Target, a glycosyltransferase 2-like domain-containing protein from Alphaproteobacteria: MDASVVICAYTLDRWDDLNAAIASVRNQTSPAREIILVVDNNKALLKRARREIEGIVVTPNNNVRGLCGGRVTGAGLATAPVVAFLDDDAIADERWLEELLVPYADPRVLGVGGRIEPLWRKPRPWWFPPEFNWIIGCTYRGMRVRNGGEVRNVIGANMSVRAEVLHGCGGFAGQMGRIGGGRGSANTCDDTEFCIRATKKIGGVWIYRPEASVRHVVTAERTTWKYFLHRCRMEGTSKAALVGLAGTKDGLDSERLYVLTLGRSILEYAATGKIGQALAIFVGLATTSIAYTQARARAAISQGPKIATEQKGVTSRT

Starting design, a 66-residue minibinder: DRPITFDDFLELVERALDSGKSDEDVLEIMEAALRRAKDSGSSRTDILDMELAIPLFVILRELDRR

In silico complex, binder last:
Amino acid sequence: MDASVVICAYTLDRWDDLNAAIASVRNQTSPAREIILVVDNNKALLKRARREIEGIVVTPNNNVRGLCGGRVTGAGLATAPVVAFLDDDAIADERWLEELLVPYADPRVLGVGGRIEPLWRKPRPWWFPPEFNWIIGCTYRGMRVRNGGEVRNVIGANMSVRAEVLHGCGGFAGQMGRIGGGRGSANTCDDTEFCIRATKKIGGVWIYRPEASVRHVVTAERTTWKYFLHRCRMEGTSKAALVGLAGTKDGLDSERLYVLTLGRSILEYAATGKIGQALAIFVGLATTSIAYTQARARAAISQGPKIATEQKGVTSRT
Amino acid sequence: DRPITFDDFLELVERALDSGKSDEDVLEIMEAALRRAKDSGSSRTDILDMELAIPLFVILRELDRR
């Protein structure tokens, strides 16, 4: 059992990060079968990568522009039984692939994701609660993990899938992701929607393996209140869209349990004098909820009366 | 005898959701667990966490009805 590693890139601005990501994959206790670099809509980057990076597959994205299309392009070239995705600004731990591959001994496993730690360019803001690490694309305090490591979904910044599952389920839903130039997030509904759809179609389980760790670069701009609130608004909108694609039950159970843990977190932070973290959680929940209800209201208006009558009972998330 | 912790409470909620119980049944399980926690001498912190979780779950249920 080995893996093909797919890295998607779209900007020369992250050239040094990209090379560090590739170097980290080359420095694995369990070697990757191949590294596939998919370049999304950037001829200069493609040309430079082909010229300067040896011993890997370098290809342009030949699918829909953006991260989802790039992952589909890379997965189509992969020759290993497991496809592992790594962001172009992530550093894989030296045992990353070794640990990522362990759960695949169980044939029920569809895919495996690992821990995503923030690699701060500037110190974590004092008010930033680890419960909201999903804002910066990282695994977060309060994430639901069942007995045996089973999760509803894995986070795309540190995600692997059996090649046959990717091909059998038609890949990622591009309309839920962001298209090139945007601020991609490991916590996009594309990852969640794919995991839910694959489980529904094939059966099986997704495993969280915290020993398979990566560090994800967090830029200074991602440490601001403006960015925090923007990401909360986007999350609310994405959860509303997920309800439309995946069904409300499959999209909500993990979030309900997580919200209950946020209640505990607020009480704990308040009791220990960490008022900024308590307020950040409260404001984040409020912002996400408002954006969710606004997106649901907007969708109901645009669908019209006939659809509302026919679609009774399928939308329980609101 | 054994005090219920908030983590025990969350596990009960998780199992109820996984078994497909209605939101009303889940709330009954939450309320029963809170009563058991008070009777078994659970910590004040655990009891407060459970007491907050119940209205949060009600709020989440009401958001789903929109």

The site centred on a helical stretch of the target where nonpolar Leu257, Val259, Leu260, Gly263 and Leu267 lay beside Arg256 and Arg264, with Arg144 and Arg146 on a nearby loop. The binder covered it mainly with its first and third helices. Binder residues Asp7, Glu14, Asp18 and Asp23 formed salt bridges with target Arg264, Arg144, Arg146 and Arg256, respectively. All structures and changes in binding described here were computed, not measured.

Each mutant was built on and compared with the reference, meaning the best design up to that point.

## Tryptophan at 10

Tryptophan in place of Leu10, in the binder's first helix, seemed to hurt predicted binding badly. The leucine had rested against target Leu260, whereas the mutant could not be placed reliably on the target. The much larger ring probably did not fit, and Leu10 stayed.

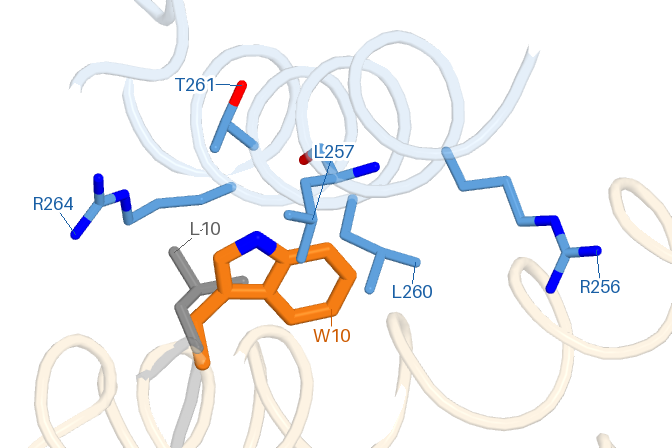
Tryptophan (orange) in place of Leu10 (gray), overlaid on the reference pose, with target Arg256, Leu257, Leu260, Thr261 and Arg264 in blue. Throughout, dashed lines are the polar contacts of just the one model drawn; the text counts only contacts that most of the models share.

## Valine at 53

Valine in place of Ala53, in the third helix, greatly weakened predicted binding. The alanine had only grazed target Leu260, yet with valine no convincing complex emerged. There may have been little room for a branched side chain, and valine also suits helices less well. The replacement was dropped.

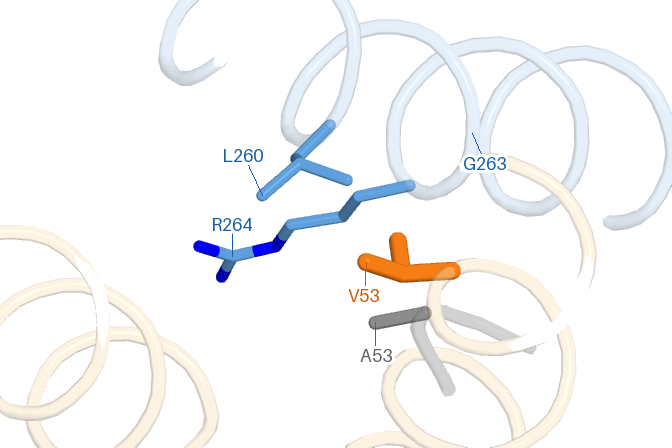
Valine in place of Ala53, with target Leu260, Gly263 and Arg264.

## Methionine at 52 and 63

The mutant with methionine in place of both Leu52 and Leu63, in the third helix, was expected to bind more strongly than the reference. Met52 lay against target Gly263 and Leu267, as the leucine had. Leu63 had just brushed target Ser289 and Thr293, while Met63 settled onto Ser289 and Tyr292.

Methionine's longer, flexible chain may have reached this patch more easily, and its sulfur pairs well with aromatic rings. Neither replacement was tried alone, so the credit was shared, and both entered the new reference.

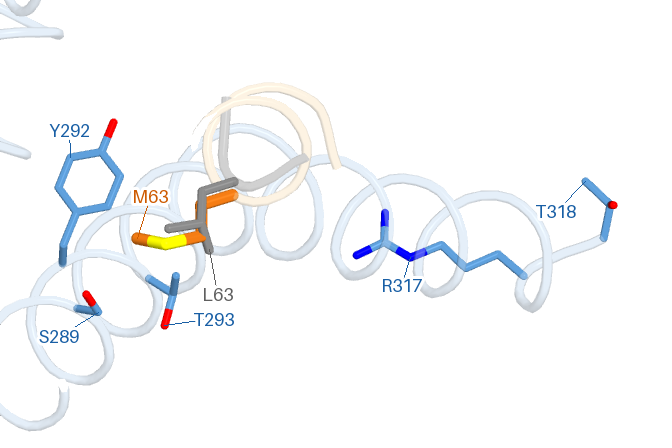
Methionine in place of Leu63, with target residues including Ser289, Tyr292 and Thr293.

## Tryptophan at 9

Carrying tryptophan in place of Phe9, the binder was modelled as binding about as well as the reference. Neither ring at this first-helix position made lasting contact with the target, which may explain why the bulk was tolerated. Binder Leu10 picked up a contact with target Leu257 to no evident benefit, and Phe9 was retained.

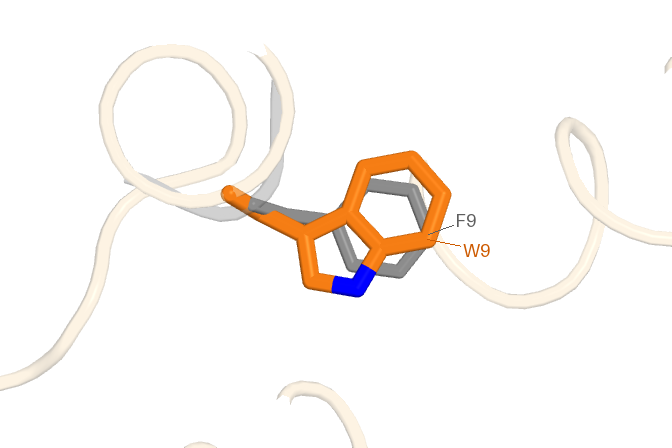
Tryptophan in place of Phe9, with no target residue near enough to show.

## Leucine at 6, aspartate at 11

Against the reference, leucine in place of Phe6 and aspartate in place of Glu11 were predicted to make a far poorer binder. In the first helix, Phe6 had leaned on target Arg264, and Glu11 had skimmed target Asn147. The mutant had no dependable binding arrangement. Losing the ring against the arginine was a plausible cause, though the aspartate could have contributed. Neither was kept.

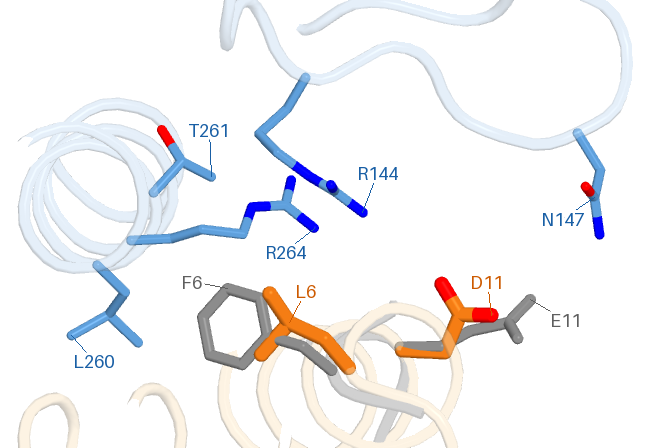
Leucine in place of Phe6 and aspartate in place of Glu11, overlaid on the reference pose, with target residues including Asn147 and Arg264.

## Glutamate at 53, phenylalanine at 65

Glutamate in place of Ala53, with phenylalanine in place of Arg65, appeared to do severe harm to predicted binding. In the reference's third helix, Ala53 now sat against target Leu260, while Arg65 had no regular target partner. No trustworthy complex was obtained, and both replacements were discarded. Given the earlier valine result, a larger, charged group beside Leu260 was the likelier problem.

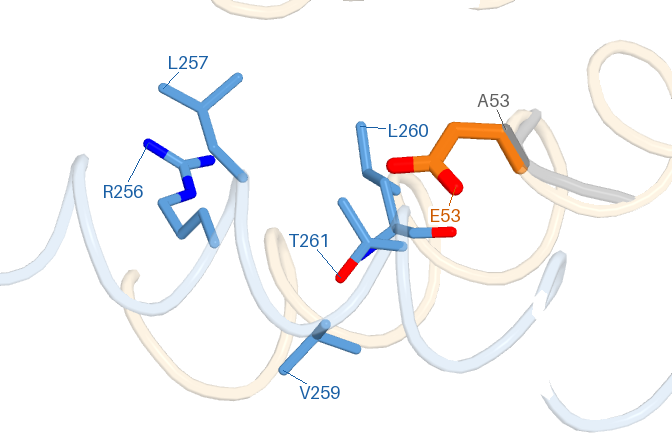
Glutamate in place of Ala53, overlaid on the reference pose, with target Arg256, Leu257, Val259, Leu260 and Thr261.

## Leucine at 6, serine at 23

Leucine in place of Phe6, this time with serine in place of Asp23, sharply weakened computed binding. The pair removed the ring on target Arg264 and the second-helix carboxylate that had bridged to target Arg256, leaving the binder's placement uncertain. Either loss could have mattered, although a repeated setback with Leu6 cast suspicion on it. The reference stood.

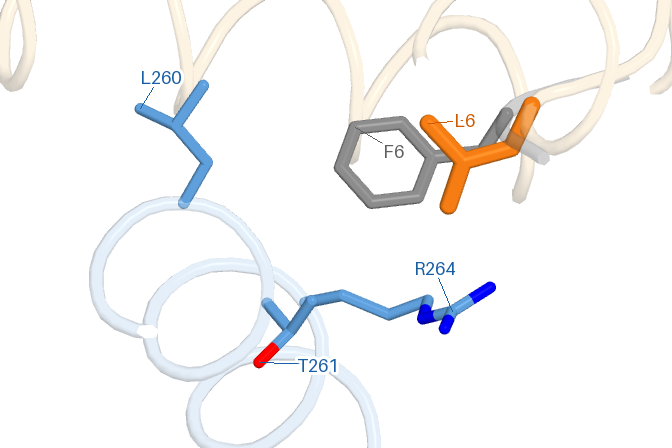
Leucine in place of Phe6, overlaid on the reference pose, with target Leu260, Thr261 and Arg264.

## Glutamate at 57, methionine at 60

The mutant with glutamate in place of Phe57 and methionine in place of Leu60, both in the third helix, was expected to bind more weakly than the reference. Phe57 had lain against target Arg256, and Glu57 formed a salt bridge with it instead. Met60 preserved the leucine's contacts with target Arg256 and Val259, and binder Met30 newly reached target Leu260.

An exposed salt bridge may have been a poor trade for aromatic packing, but the methionine's effect could not be separated. Neither replacement went forward.

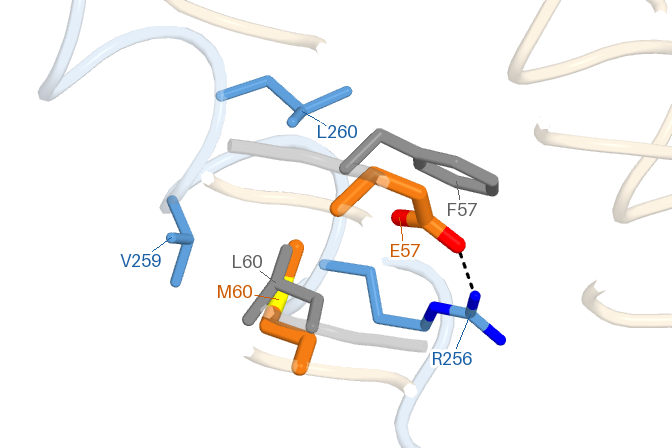
Glutamate in place of Phe57 and methionine in place of Leu60, with target Arg256, Val259 and Leu260.

## Leucine at 21

Carrying leucine in place of Lys21, the design was predicted to be a stronger binder than the reference. Neither side chain at this loop position engaged the target consistently, so the contacts did not explain the gain. Removing a positive charge might have suited the arginine-rich site, or leucine might have steadied the binder's fold. This mutant became the reference.

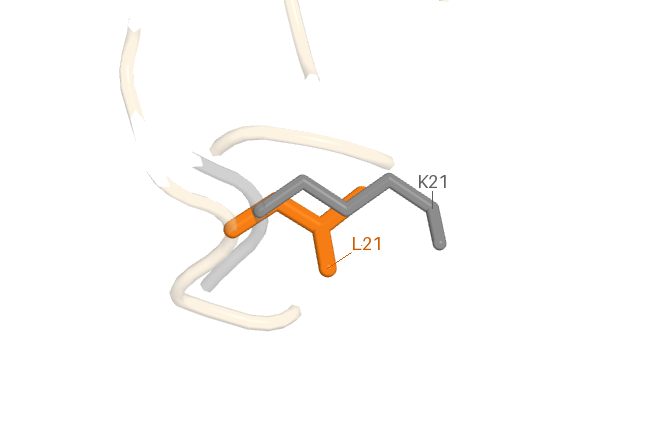
Leucine in place of Lys21, with no target residue near enough to show.

## Tyrosine at 49

Against the reference, tyrosine in place of Asp49 was predicted to leave the binder much poorer. The third-helix aspartate had rested on target Arg264. Tyrosine kept that contact and added target Leu267, while binder Asp64 gained packing with target Thr248 and a salt bridge to Arg256.

These additions may not have offset the loss of a small, negative side chain beside Arg264, even though Asp49 had formed no salt bridge there. The aspartate stayed.

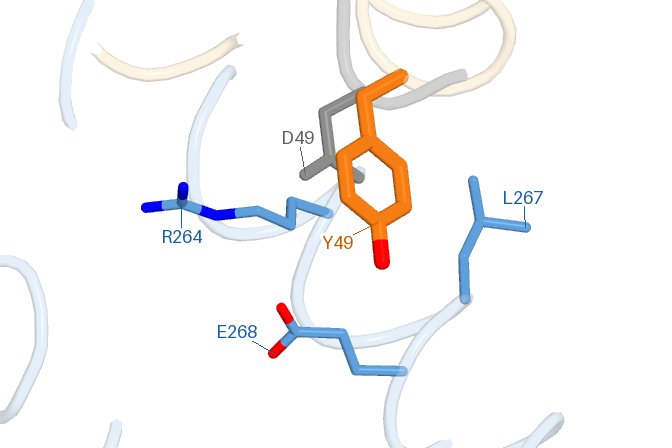
Tyrosine in place of Asp49, with target Arg264, Leu267 and Glu268.

## Glutamate at 6

Glutamate in place of Phe6 seemed to hurt modelled binding severely. Although an acid could in principle pair with target Arg264, where the ring had lain, the mutant found no credible position on the target. This single replacement, which was not kept, supported the inference from the Leu6 mutants that the position needed a broad aromatic face.

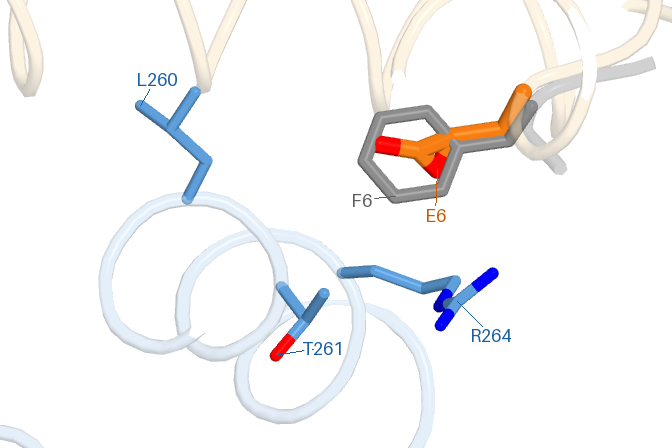
Glutamate in place of Phe6, overlaid on the reference pose, with target Leu260, Thr261 and Arg264.

## Leucine at 47 and 66

Leucine in place of both Ile47 and Arg66 left predicted binding about as it was. Position 47, in the third helix, had no persistent target contact before or after. At the binder's tail, Leu66 met target Thr293, where the arginine had held no steady contact. A chain end may be too mobile for such packing to count, and neither replacement was adopted.

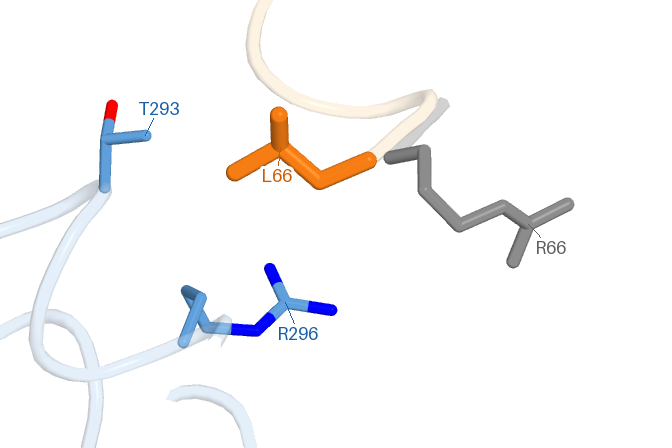
Leucine in place of Arg66, with target Thr293 and Arg296.

## Tyrosine at 10

The mutant with tyrosine in place of Leu10 was expected to bind far more weakly than the reference. Tyrosine lay against target Leu257 and Thr261 instead of Leu260, which was now met by binder Phe6, Val13 and Met30. Binder Leu17 lost contact with target Asp253, as did binder Phe57 with target Arg256. As with tryptophan, the ring was probably too large, here disturbing the surrounding fit. Leu10 remained.

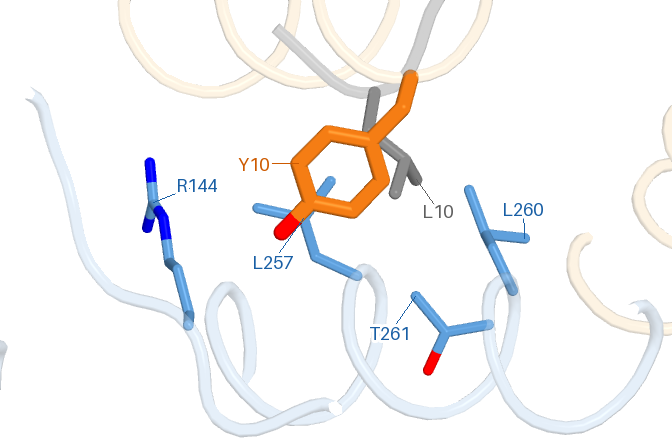
Tyrosine in place of Leu10, with target Arg144, Leu257, Leu260 and Thr261.

## Alanine at 48, histidine at 49

Carrying alanine in place of Leu48 and histidine in place of Asp49, the design was computed to be a weaker binder than the reference. Position 48, also in the third helix, only brushed target Leu267 in either form. His49 extended the aspartate's contact with target Arg264 to Leu267 and Glu268. Meanwhile, target Arg256 gained a salt bridge with binder Asp64 but lost binder Phe57.

As with Tyr49, wider contact may not have repaid the lost charge, although the alanine's share was unknown. Both were set aside.

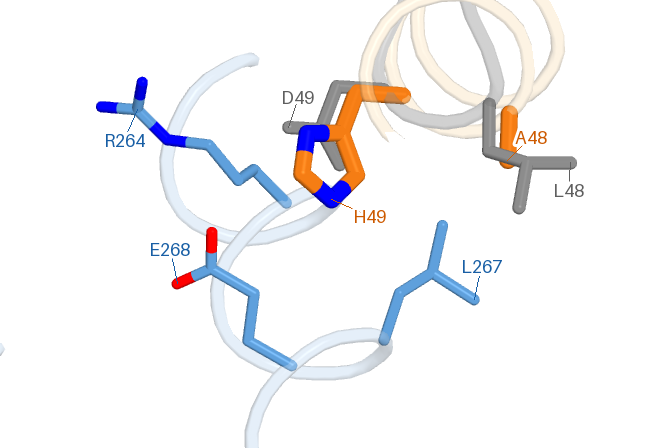
Alanine in place of Leu48 and histidine in place of Asp49, with target Arg264, Leu267 and Glu268.

## Histidine at 49, glutamine at 60

Against the reference, histidine in place of Asp49 and glutamine in place of Leu60 were predicted to give a much poorer binder. His49 again spread from target Arg264 to Leu267 and Glu268, and Gln60 kept the leucine's target partners, Arg256 and Val259. The loss exceeded that of the previous His49 mutant, suggesting an added cost for a polar amide against nonpolar Val259. Neither was kept.

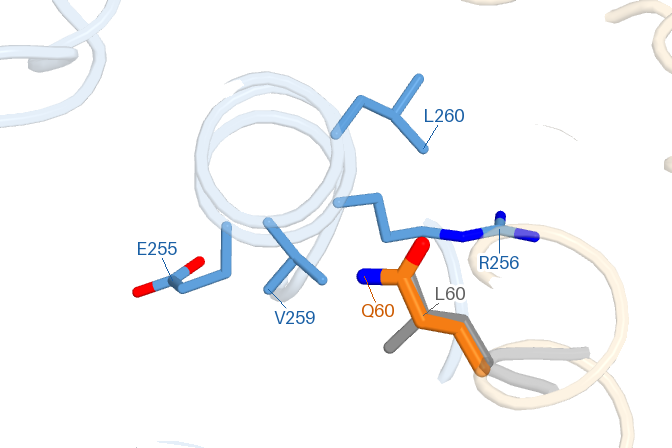
Glutamine in place of Leu60, with target Glu255, Arg256, Val259 and Leu260.

## The resulting design and the site's preferences

The best design carried methionine in place of Leu52 and Leu63 and leucine in place of Lys21, and was predicted to bind far better than the starting design.

Its sequence: DRPITFDDFLELVERALDSGLSDEDVLEIMEAALRRAKDSGSSRTDILDMEMAIPLFVILREMDRR

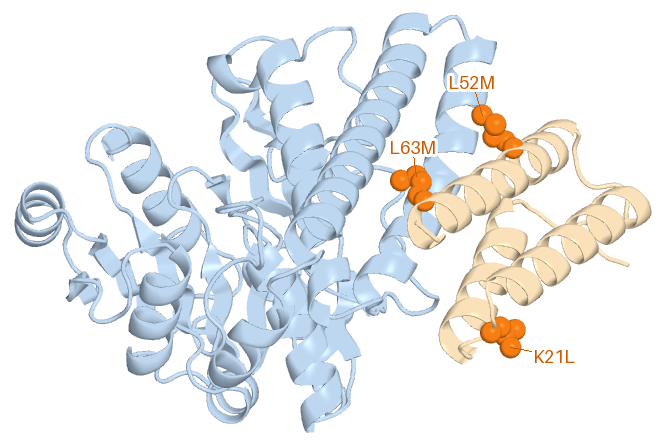
The final complex, with the target pale blue, the binder pale orange, and binder Leu21, Met52 and Met63 as orange spheres.

The predictions favored a closely fitted nonpolar centre, with binder Leu10 and a small Ala53 against target Leu260, and probably binder Leu60 against target Val259. Binder Val13 and Leu17 covered target Leu257 but were never varied. Methionines at 52 and 63 were favored as a pair, facing target Gly263 and Leu267 at one end and Ser289 and Tyr292 at the other. Away from the interface, leucine was preferred to lysine at 21.

Around the target's arginines, the predictions favored keeping both rings and acids: binder Phe6 and Asp49 at Arg264 and, on evidence from paired replacements only, binder Phe57 and Asp23 at Arg256. The salt bridges from binder Asp7, Glu14 and Asp18 persisted but went untested. The changes to avoid, by these predictions, were large rings at 10, larger side chains at 53, a ring instead of the acid at 49, loss of the ring at 6 and, less certainly, polar residues at 57 and 60.